A binder for this Pseudomonas phage tail protein faced a surface of mixed chemistry. Along one helix, acidic and basic side chains lay among nonpolar ones, with a second helix and a loop nearby. Covering such a site means burying nonpolar surface while compensating any charged group that loses its water.

The target sequence: MVVIPPVVEPVVVDPVASAAAELVARSSSAAVFIARILDRVETLSYGIEAGEASEEDEAEQAALQLSLKAWKGYKFALGKVATQSTWPAAPLWPLEPVMPGIPADPEAMASDTQ

The starting binder, a nanobody: QVQLVQSGGGLVQAGGSLRLSCAASVNDFRNYGIGWYRQAPGKQRELVADIFGGGNTLYADSGKGRFTISRDNAKNTVYLQMNRLKPEDTAVYYCHAEGFYDLDDNAWGQGTQVTVSS

Co-folded model of the target and the binder:
């Protein structure tokens, strides 16, 4: 009795379904980040309007407004991806922005009063 | 490092309700956004609802009007109230926490099965 080794079949990727799923995922992620940044900007605005905000709070809000602009631009560009001549076989994705990062740097952490 | 403990879930008939809980082990809970995601068999994990540090919420269309996300900052806990459940809501539900500025400070809960029978 000859034992035939199993044939491993490659996963068949539907380029239209794959590109559409990736567009949905990127657009949904962008919407979440935009909402998250807006929530923090709004919270900082209440402190600023109340005259309780520090200089650090104002600087944080300014940086977040720049990040917000970048994420809104990204989401706008995503809305045009399905109109590219290379769609859906080879979509050209806009560059995803980074969140404004405050690294967990021991020196940055040490600037907080203990 | 944020750590999450989920509770709730189970089997419920269509039209029923469940409440999911997600408790976070952190000192600065308001600095974390917490969302609920779900994954049905053979499907990708998808957002259900998010609640941000300042209290604003975001809902996916699939549960809009039926699901309510809320947070109790005193208990470091986020809740998902699910009403008028349908068989298509059957999935494993996960909470996910994410620090606002530290993308590496994130965690998933272990997941809980929600099964809605007709």
């Amino acid at each position: 009795m000859v034992v035939i080794p199993p044939v491993v079949e490659p996963v068949v990727v539907d380029p239209v379904a794959s590109a559409a799923a990736e567009l949905v995922a990127r657009s949904s992620s962008a919407a979440v980040f935009i909402a998250r940044i807006l929530d923090r900007v709004e919270t900082l605005s209440y402190g600023i309007e109340a005259g309780e905000a520090s200089e650090e709070d104002e600087a944080e809000q300014a940086a977040l407004q720049l990040s917000l602009k970048a994420w809104k631009g990204y989401k706008f560009a995503l809305g045009k991806v399905a109109t590219q001549s290379t769609w859906p076989a080879a979509p050209l994705w806009p560059l995803e922005p980074v969140m404004p990062g405050i690294p967990a740097d021991p020196e940055a952490m040490a600037s907080d009063t203990q | 490092q944020v750590q999450l403990v989920q509770s709730g879930g189970g089997l419920v008939q269509a039209g029923g309700s469940l409440r999911l809980s997600c408790a976070a082990s952190v000192n600065d809970f308001r600095n974390y956004g917490i969302g609920w995601y779900r994954q049905a068999p053979g499907k990708q994990r998808e957002l259900v609802a998010d609640i941000f540090g300042g209290g604003n919420t975001l809902y996916a269309d699939s549960g809009k009007g039926r699901f309510t996300i809320s947070r109790d900052n005193a208990k470091n806990t986020v809740y998902l109230q699910m009403n008028r459940l349908k068989p298509e809501d059957t999935a494993v539900y996960y909470c996910h926490a994410e620090g606002f500025y530290d993308l590496d400070d994130n965690a998933w809960g272990q997941g809980t099965q929600v099964t809605v029978s007709s």

Residues are numbered sequentially along each chain, not by an antibody scheme. All structures and effects reported here were computed by a predictive model, not measured.

## Variant 1: positions 50 and 98

The binder changes were D to F at position 50 in CDR2 and E to Q at position 98 in CDR3. D50 had grazed target V32, and E98 had formed a salt bridge with target R36. The pair was predicted to be highly unfavorable for binding, and no reliable pose emerged. Removing two negative charges near an arginine may have been costly, but the changes were not separated.

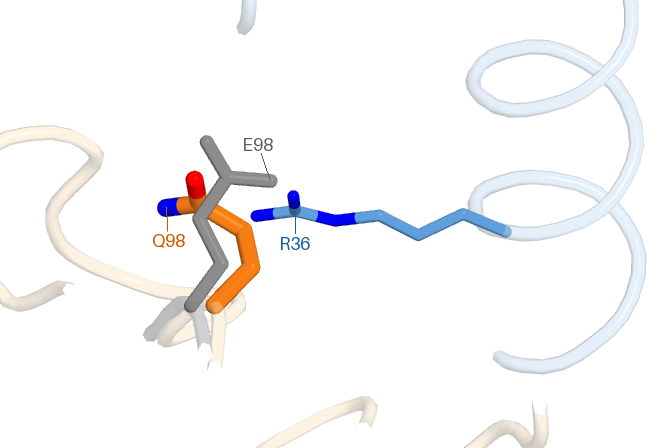
E to Q at position 98 is overlaid on the earlier pose near target R36, with the old side chain gray, the new one orange and target residues blue. Here and below, any dashes link polar atoms that lie close in one sampled model; only those that persist from model to model count as bonds in the text.

## Variant 2: position 58

The starting design next received L to F at position 58, where the CDR2 leucine had rested against target V32. There was reason to expect much weaker binding. The model could not place the binder with confidence; perhaps a rigid ring fitted the helix less well than leucine.

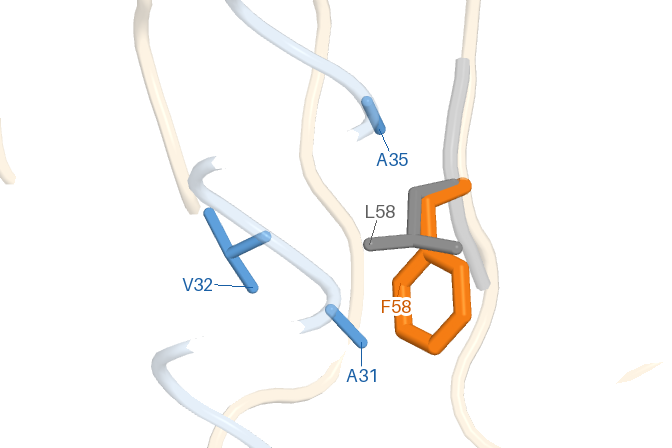
L to F at position 58 is overlaid on the earlier pose beside target A31, V32 and A35.

## Variant 3: position 54

The change was G to S at position 54 in CDR2, whose backbone had hydrogen-bonded to target D39. Predicted binding worsened sharply, leaving the pose uncertain. Serine retains the same backbone bonding groups, so the contacts did not explain the loss.

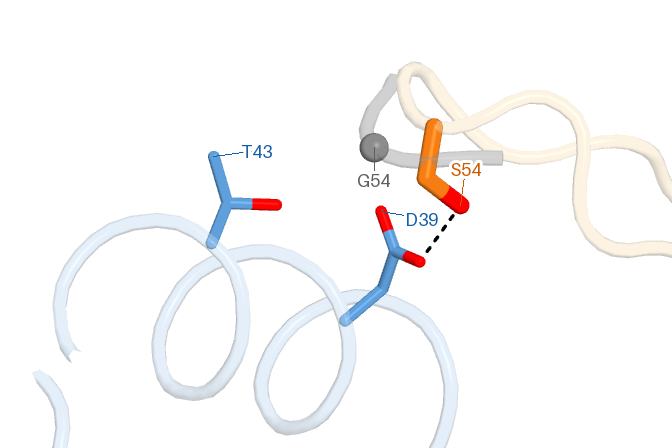
G to S at position 54 is shown with target D39 and T43.

## Variant 4: positions 54 and 100

G to H at position 54, the backbone partner of target D39, came with F to A at position 100. This CDR3 phenylalanine had packed against target R36, I37, R40 and L64, its backbone bonding to R36. The combination was computed to be very unfavorable and gave no dependable pose. Alanine probably left much of that surface uncovered, although histidine may also have contributed.

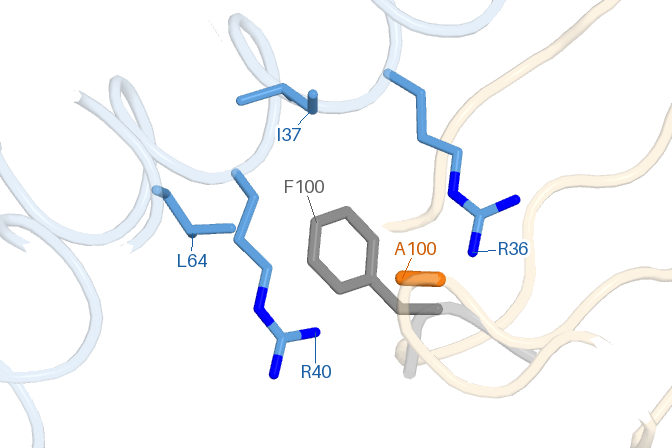
F to A at position 100 is overlaid on the earlier pose among target R36, I37, R40 and L64.

## Variant 5: positions 52 and 54

In CDR2, F to S at position 52 accompanied G to N at position 54. F52 had lain against target A35, R36 and D39, while G54 had bonded to D39 through its backbone. There was reason to expect stronger binding, and this variant became the running best.

Binder S52 touched target R36 and hydrogen-bonded to D39. Binder N54 kept the backbone bond and added hydrogen bonds to target D39 and T43. Elsewhere, framework L47 gained packing with target S28 and V32, and binder D50 with V32. Binder N56 lost its bond to target E42 and its backbone bond to D39, and binder G99 lost its backbone bond to target R36. Polar donors plausibly suited the carboxylate of D39, and removing the ring may have let the binder settle differently. Neither change could be credited alone.

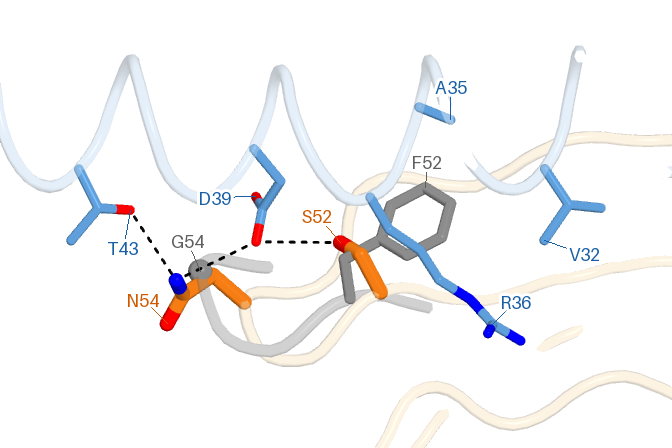
F to S at position 52 and G to N at position 54 are shown with target V32, A35, R36, D39 and T43.

## Variant 6: positions 52 and 101

The running best received S to V at position 52 and Y to R at position 101. S52 had contacted target R36 and D39. Y101, in CDR3, had hydrogen-bonded to target E60 and packed against R40, E60, G101 and I102. Modelled binding worsened greatly, with no trustworthy pose. Valine lacked the hydroxyl, and arginine replaced a ring with a positive charge near target R40; either could have mattered.

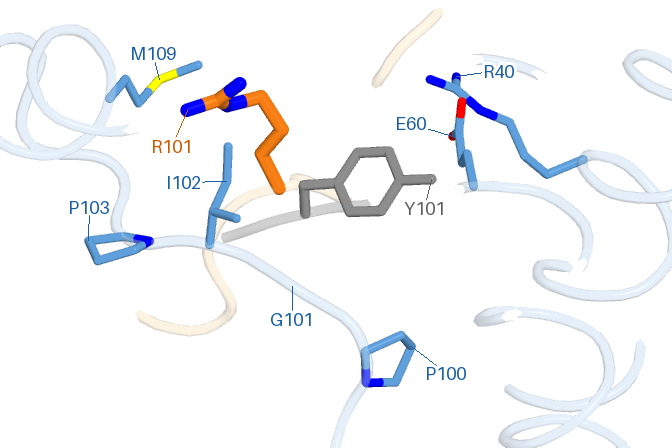
Y to R at position 101 is overlaid on the earlier pose near target R40, E60, P100, G101 and I102.

## Variant 7: position 101

Y to H at position 101 altered only the tyrosine bridging target E60 and the loop at G101 and I102. It was predicted to be strongly unfavorable, and the binder's placement became uncertain. Although aromatic, histidine was probably too short and polar to reproduce both the packing and the bond to E60.

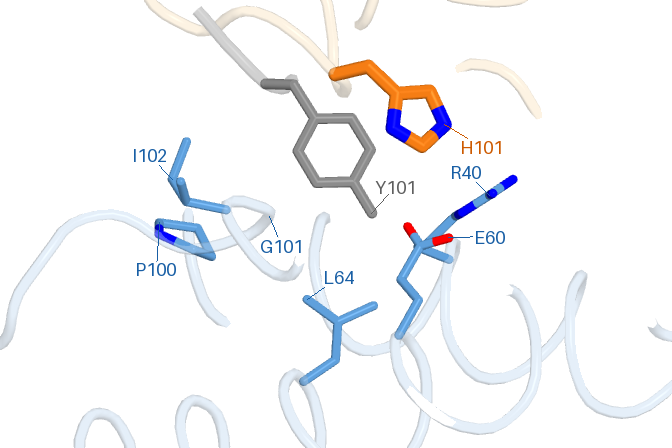
Y to H at position 101 is shown with target R40, E60, L64, P100, G101 and I102.

## Variant 8: position 100

F to L at position 100 replaced the ring lying against target R36, I37, R40 and L64. There was reason to expect far weaker binding, and no convincing complex formed in the model. Nonpolar character alone was apparently insufficient. A flat ring can cover aliphatic side chains and lie along arginines in a way that leucine cannot.

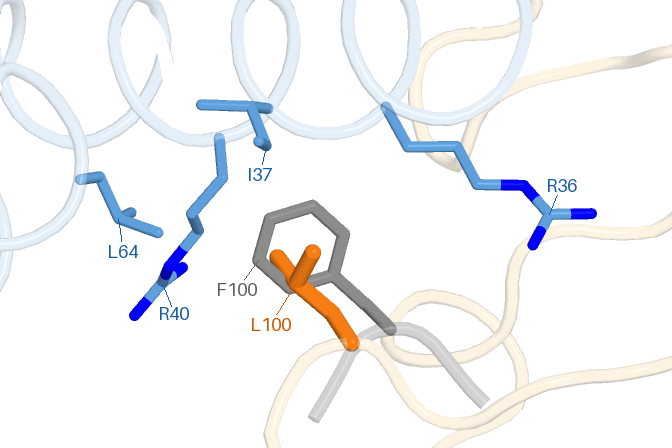
F to L at position 100 is shown among target R36, I37, R40 and L64.

## Variant 9: positions 54 and 102

N to D at position 54 was paired with D to N at position 102. N54 had bonded to target D39 and T43, whereas binder D102, in CDR3, had only brushed target I102. Computed binding deteriorated markedly, without a reliable pose. Exchanging an amide donor for a carboxylate beside D39 would invite repulsion, though the second change could not be excluded.

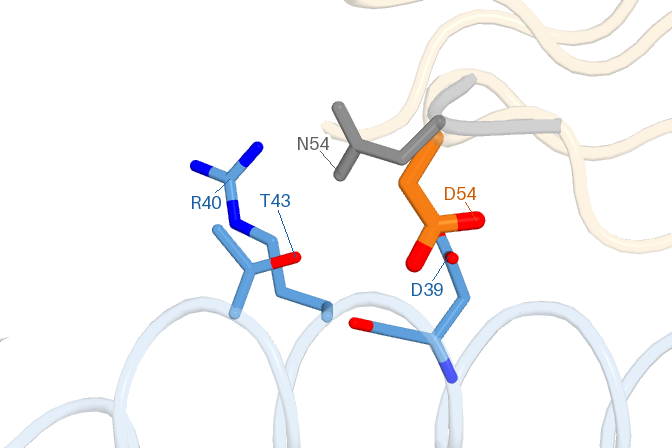
N to D at position 54 is overlaid on the earlier pose near target D39, R40 and T43.

## Variant 10: position 54

N to R at position 54 replaced the same partner of target D39 and T43. The prediction was highly unfavorable, with an unresolved pose. Despite a charge complementary to D39, arginine may have been too long to recreate the close hydrogen bonds, and it brought positive charge near target R40.

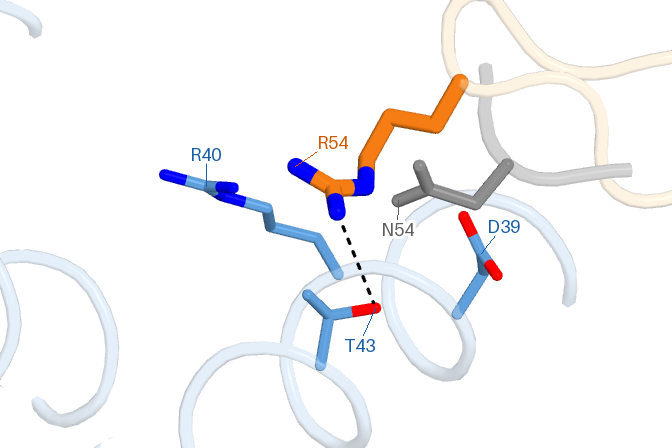
N to R at position 54 is shown with target D39, R40 and T43.

## Variant 11: positions 52 and 100

The changes were S to L at position 52, beside target R36 and D39, and F to V at position 100, against target R36, I37, R40 and L64. There was reason to expect much weaker binding, and no credible pose was found. Since leucine alone had fared badly at position 100, losing the ring may have sufficed, leaving the effect at position 52 unknown.

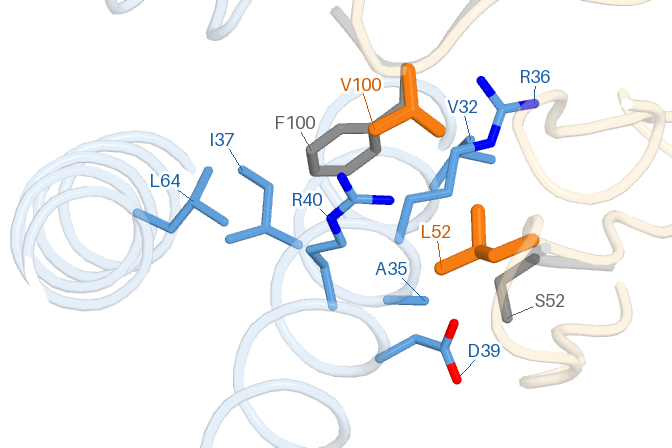
S to L at position 52 and F to V at position 100 are overlaid on the earlier pose near target R36, I37, D39, R40 and L64.

## Variant 12: positions 50 and 54

D to W at position 50 accompanied N to R at position 54. In the running best, D50 packed against target V32 and formed a salt bridge with R36, while N54 bonded to target D39 and T43. Predicted binding fell steeply, and the pose was doubtful. Tryptophan could not keep the salt bridge, but arginine had already been damaging alone, so little was learned about position 50.

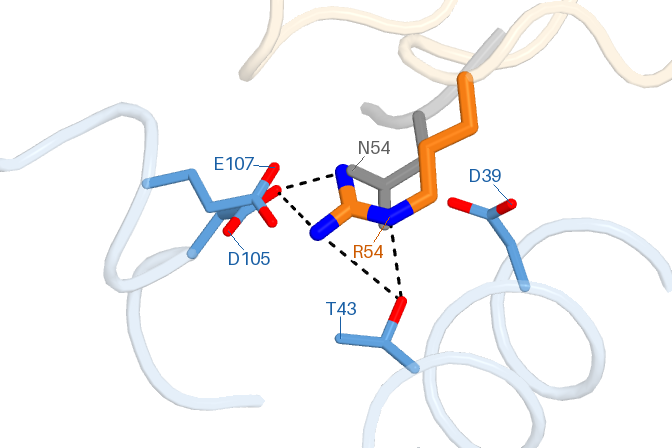
N to R at position 54 is shown with target D39, T43, D105 and E107.

## Variant 13: positions 101 and 103

In CDR3, Y to S at position 101 came with L to E at position 103. Y101 had spanned target R40, E60 and the nearby loop, and L103 had touched target F33 and M99. Together they were computed to be very unfavorable, yielding no secure placement. Serine lacked tyrosine's reach and glutamate put a charge against nonpolar residues, so both were plausible causes.

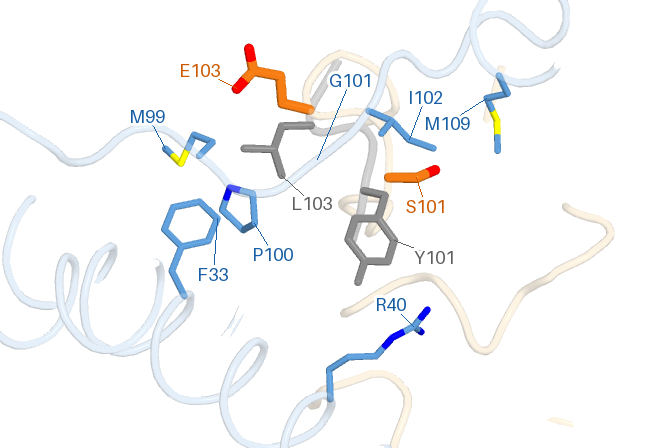
Y to S at position 101 and L to E at position 103 are overlaid on the earlier pose near target F33, R40, M99, P100, G101 and I102.

## Variant 14: position 98

E to M at position 98 replaced a glutamate that touched target F33 and paired with R36. There was reason to expect far weaker binding, and the model found no dependable pose. Methionine might suit F33 but could not balance the charge of R36, suggesting that the salt bridge mattered more.

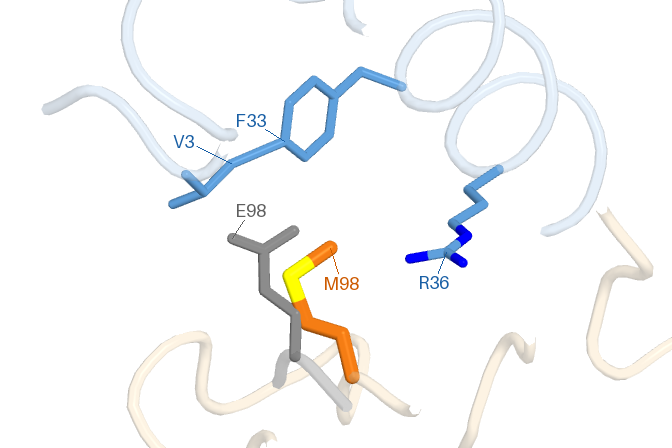
E to M at position 98 is shown with target V3, F33 and R36.

## Variant 15: position 33

The change was G to N at position 33 in CDR1, where glycine had made marginal contact with target R36. Modelled binding worsened severely, with no well-defined pose. So slight a contact did not explain this, although a side chain might have crowded R36 or its binder partners.

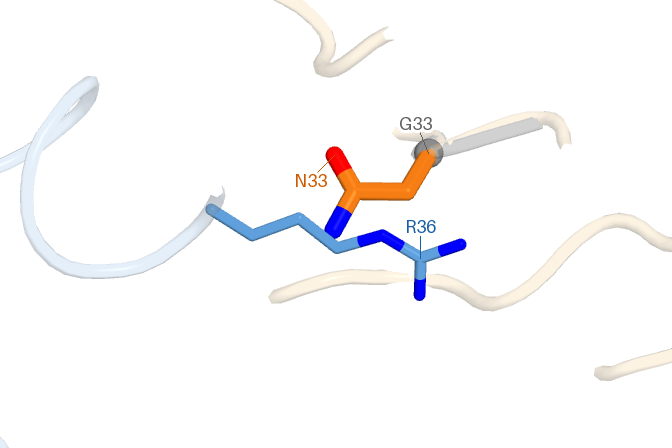
G to N at position 33 is overlaid on the earlier pose beside target R36.

## Variant 16: position 56

N to R at position 56 in CDR2 replaced a residue that touched target D39 and hydrogen-bonded to the backbone of A35. The change was predicted to be highly favorable for binding, and it was carried forward.

Binder R56 lay along target A35, L38 and D39, made a backbone bond to D39 and formed a salt bridge with E42. Binder G55 gained a backbone bond to D39, while binder S52 lost its hydrogen bond there. Binder L58 now touched target A35, and binder Y101 touched target P100. Arginine probably suited this position because its aliphatic stem could cover the helix while its charged tip reached E42.

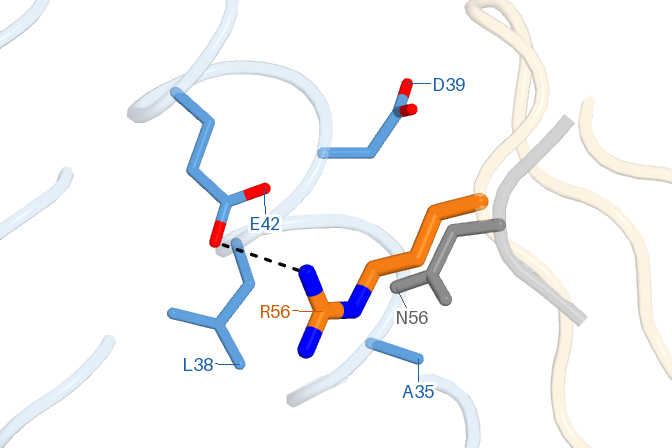
N to R at position 56 is shown with target A35, L38, D39 and E42.

## What the predictions favored

The best design overall combined F to S at position 52, G to N at position 54 and N to R at position 56. Its interface was modelled confidently, and its predicted binding was far better than the starting design's.

The final sequence: QVQLVQSGGGLVQAGGSLRLSCAASVNDFRNYGIGWYRQAPGKQRELVADISGNGRTLYADSGKGRFTISRDNAKNTVYLQMNRLKPEDTAVYYCHAEGFYDLDDNAWGQGTQVTVSS

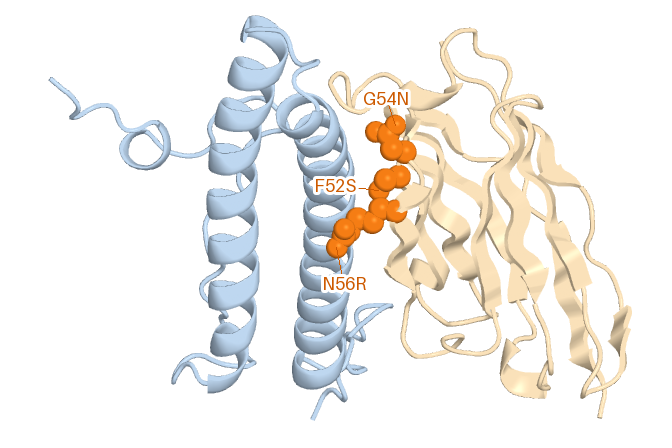
The final complex is shown with the target pale blue, the binder pale orange and the side chains that differ from the start as orange spheres.

The predictions favored matching both charge and reach along the target helix. Target R36 was met by acidic binder residues D50 and E98, with the clearer evidence at position 98. Target D39 and T43 were served by a CDR2 carrying small S52, the amide of N54 and backbone hydrogen bonds. Target E42 was best met by the long, basic side chain of binder R56.

Packing favored binder F100 against target R36, I37, R40 and L64, and binder Y101 between target E60 and the loop. Binder L47, L58 and L103 covered the nonpolar surface around target V32, F33 and M99.

The single changes argued against shrinking either CDR3 ring, removing the charge at position 98, placing arginine or serine at 54, or enlarging binder G33 or L58. Paired changes cast less certain doubt on acids at 54 or 103 and on nonpolar replacements for binder D50 or S52.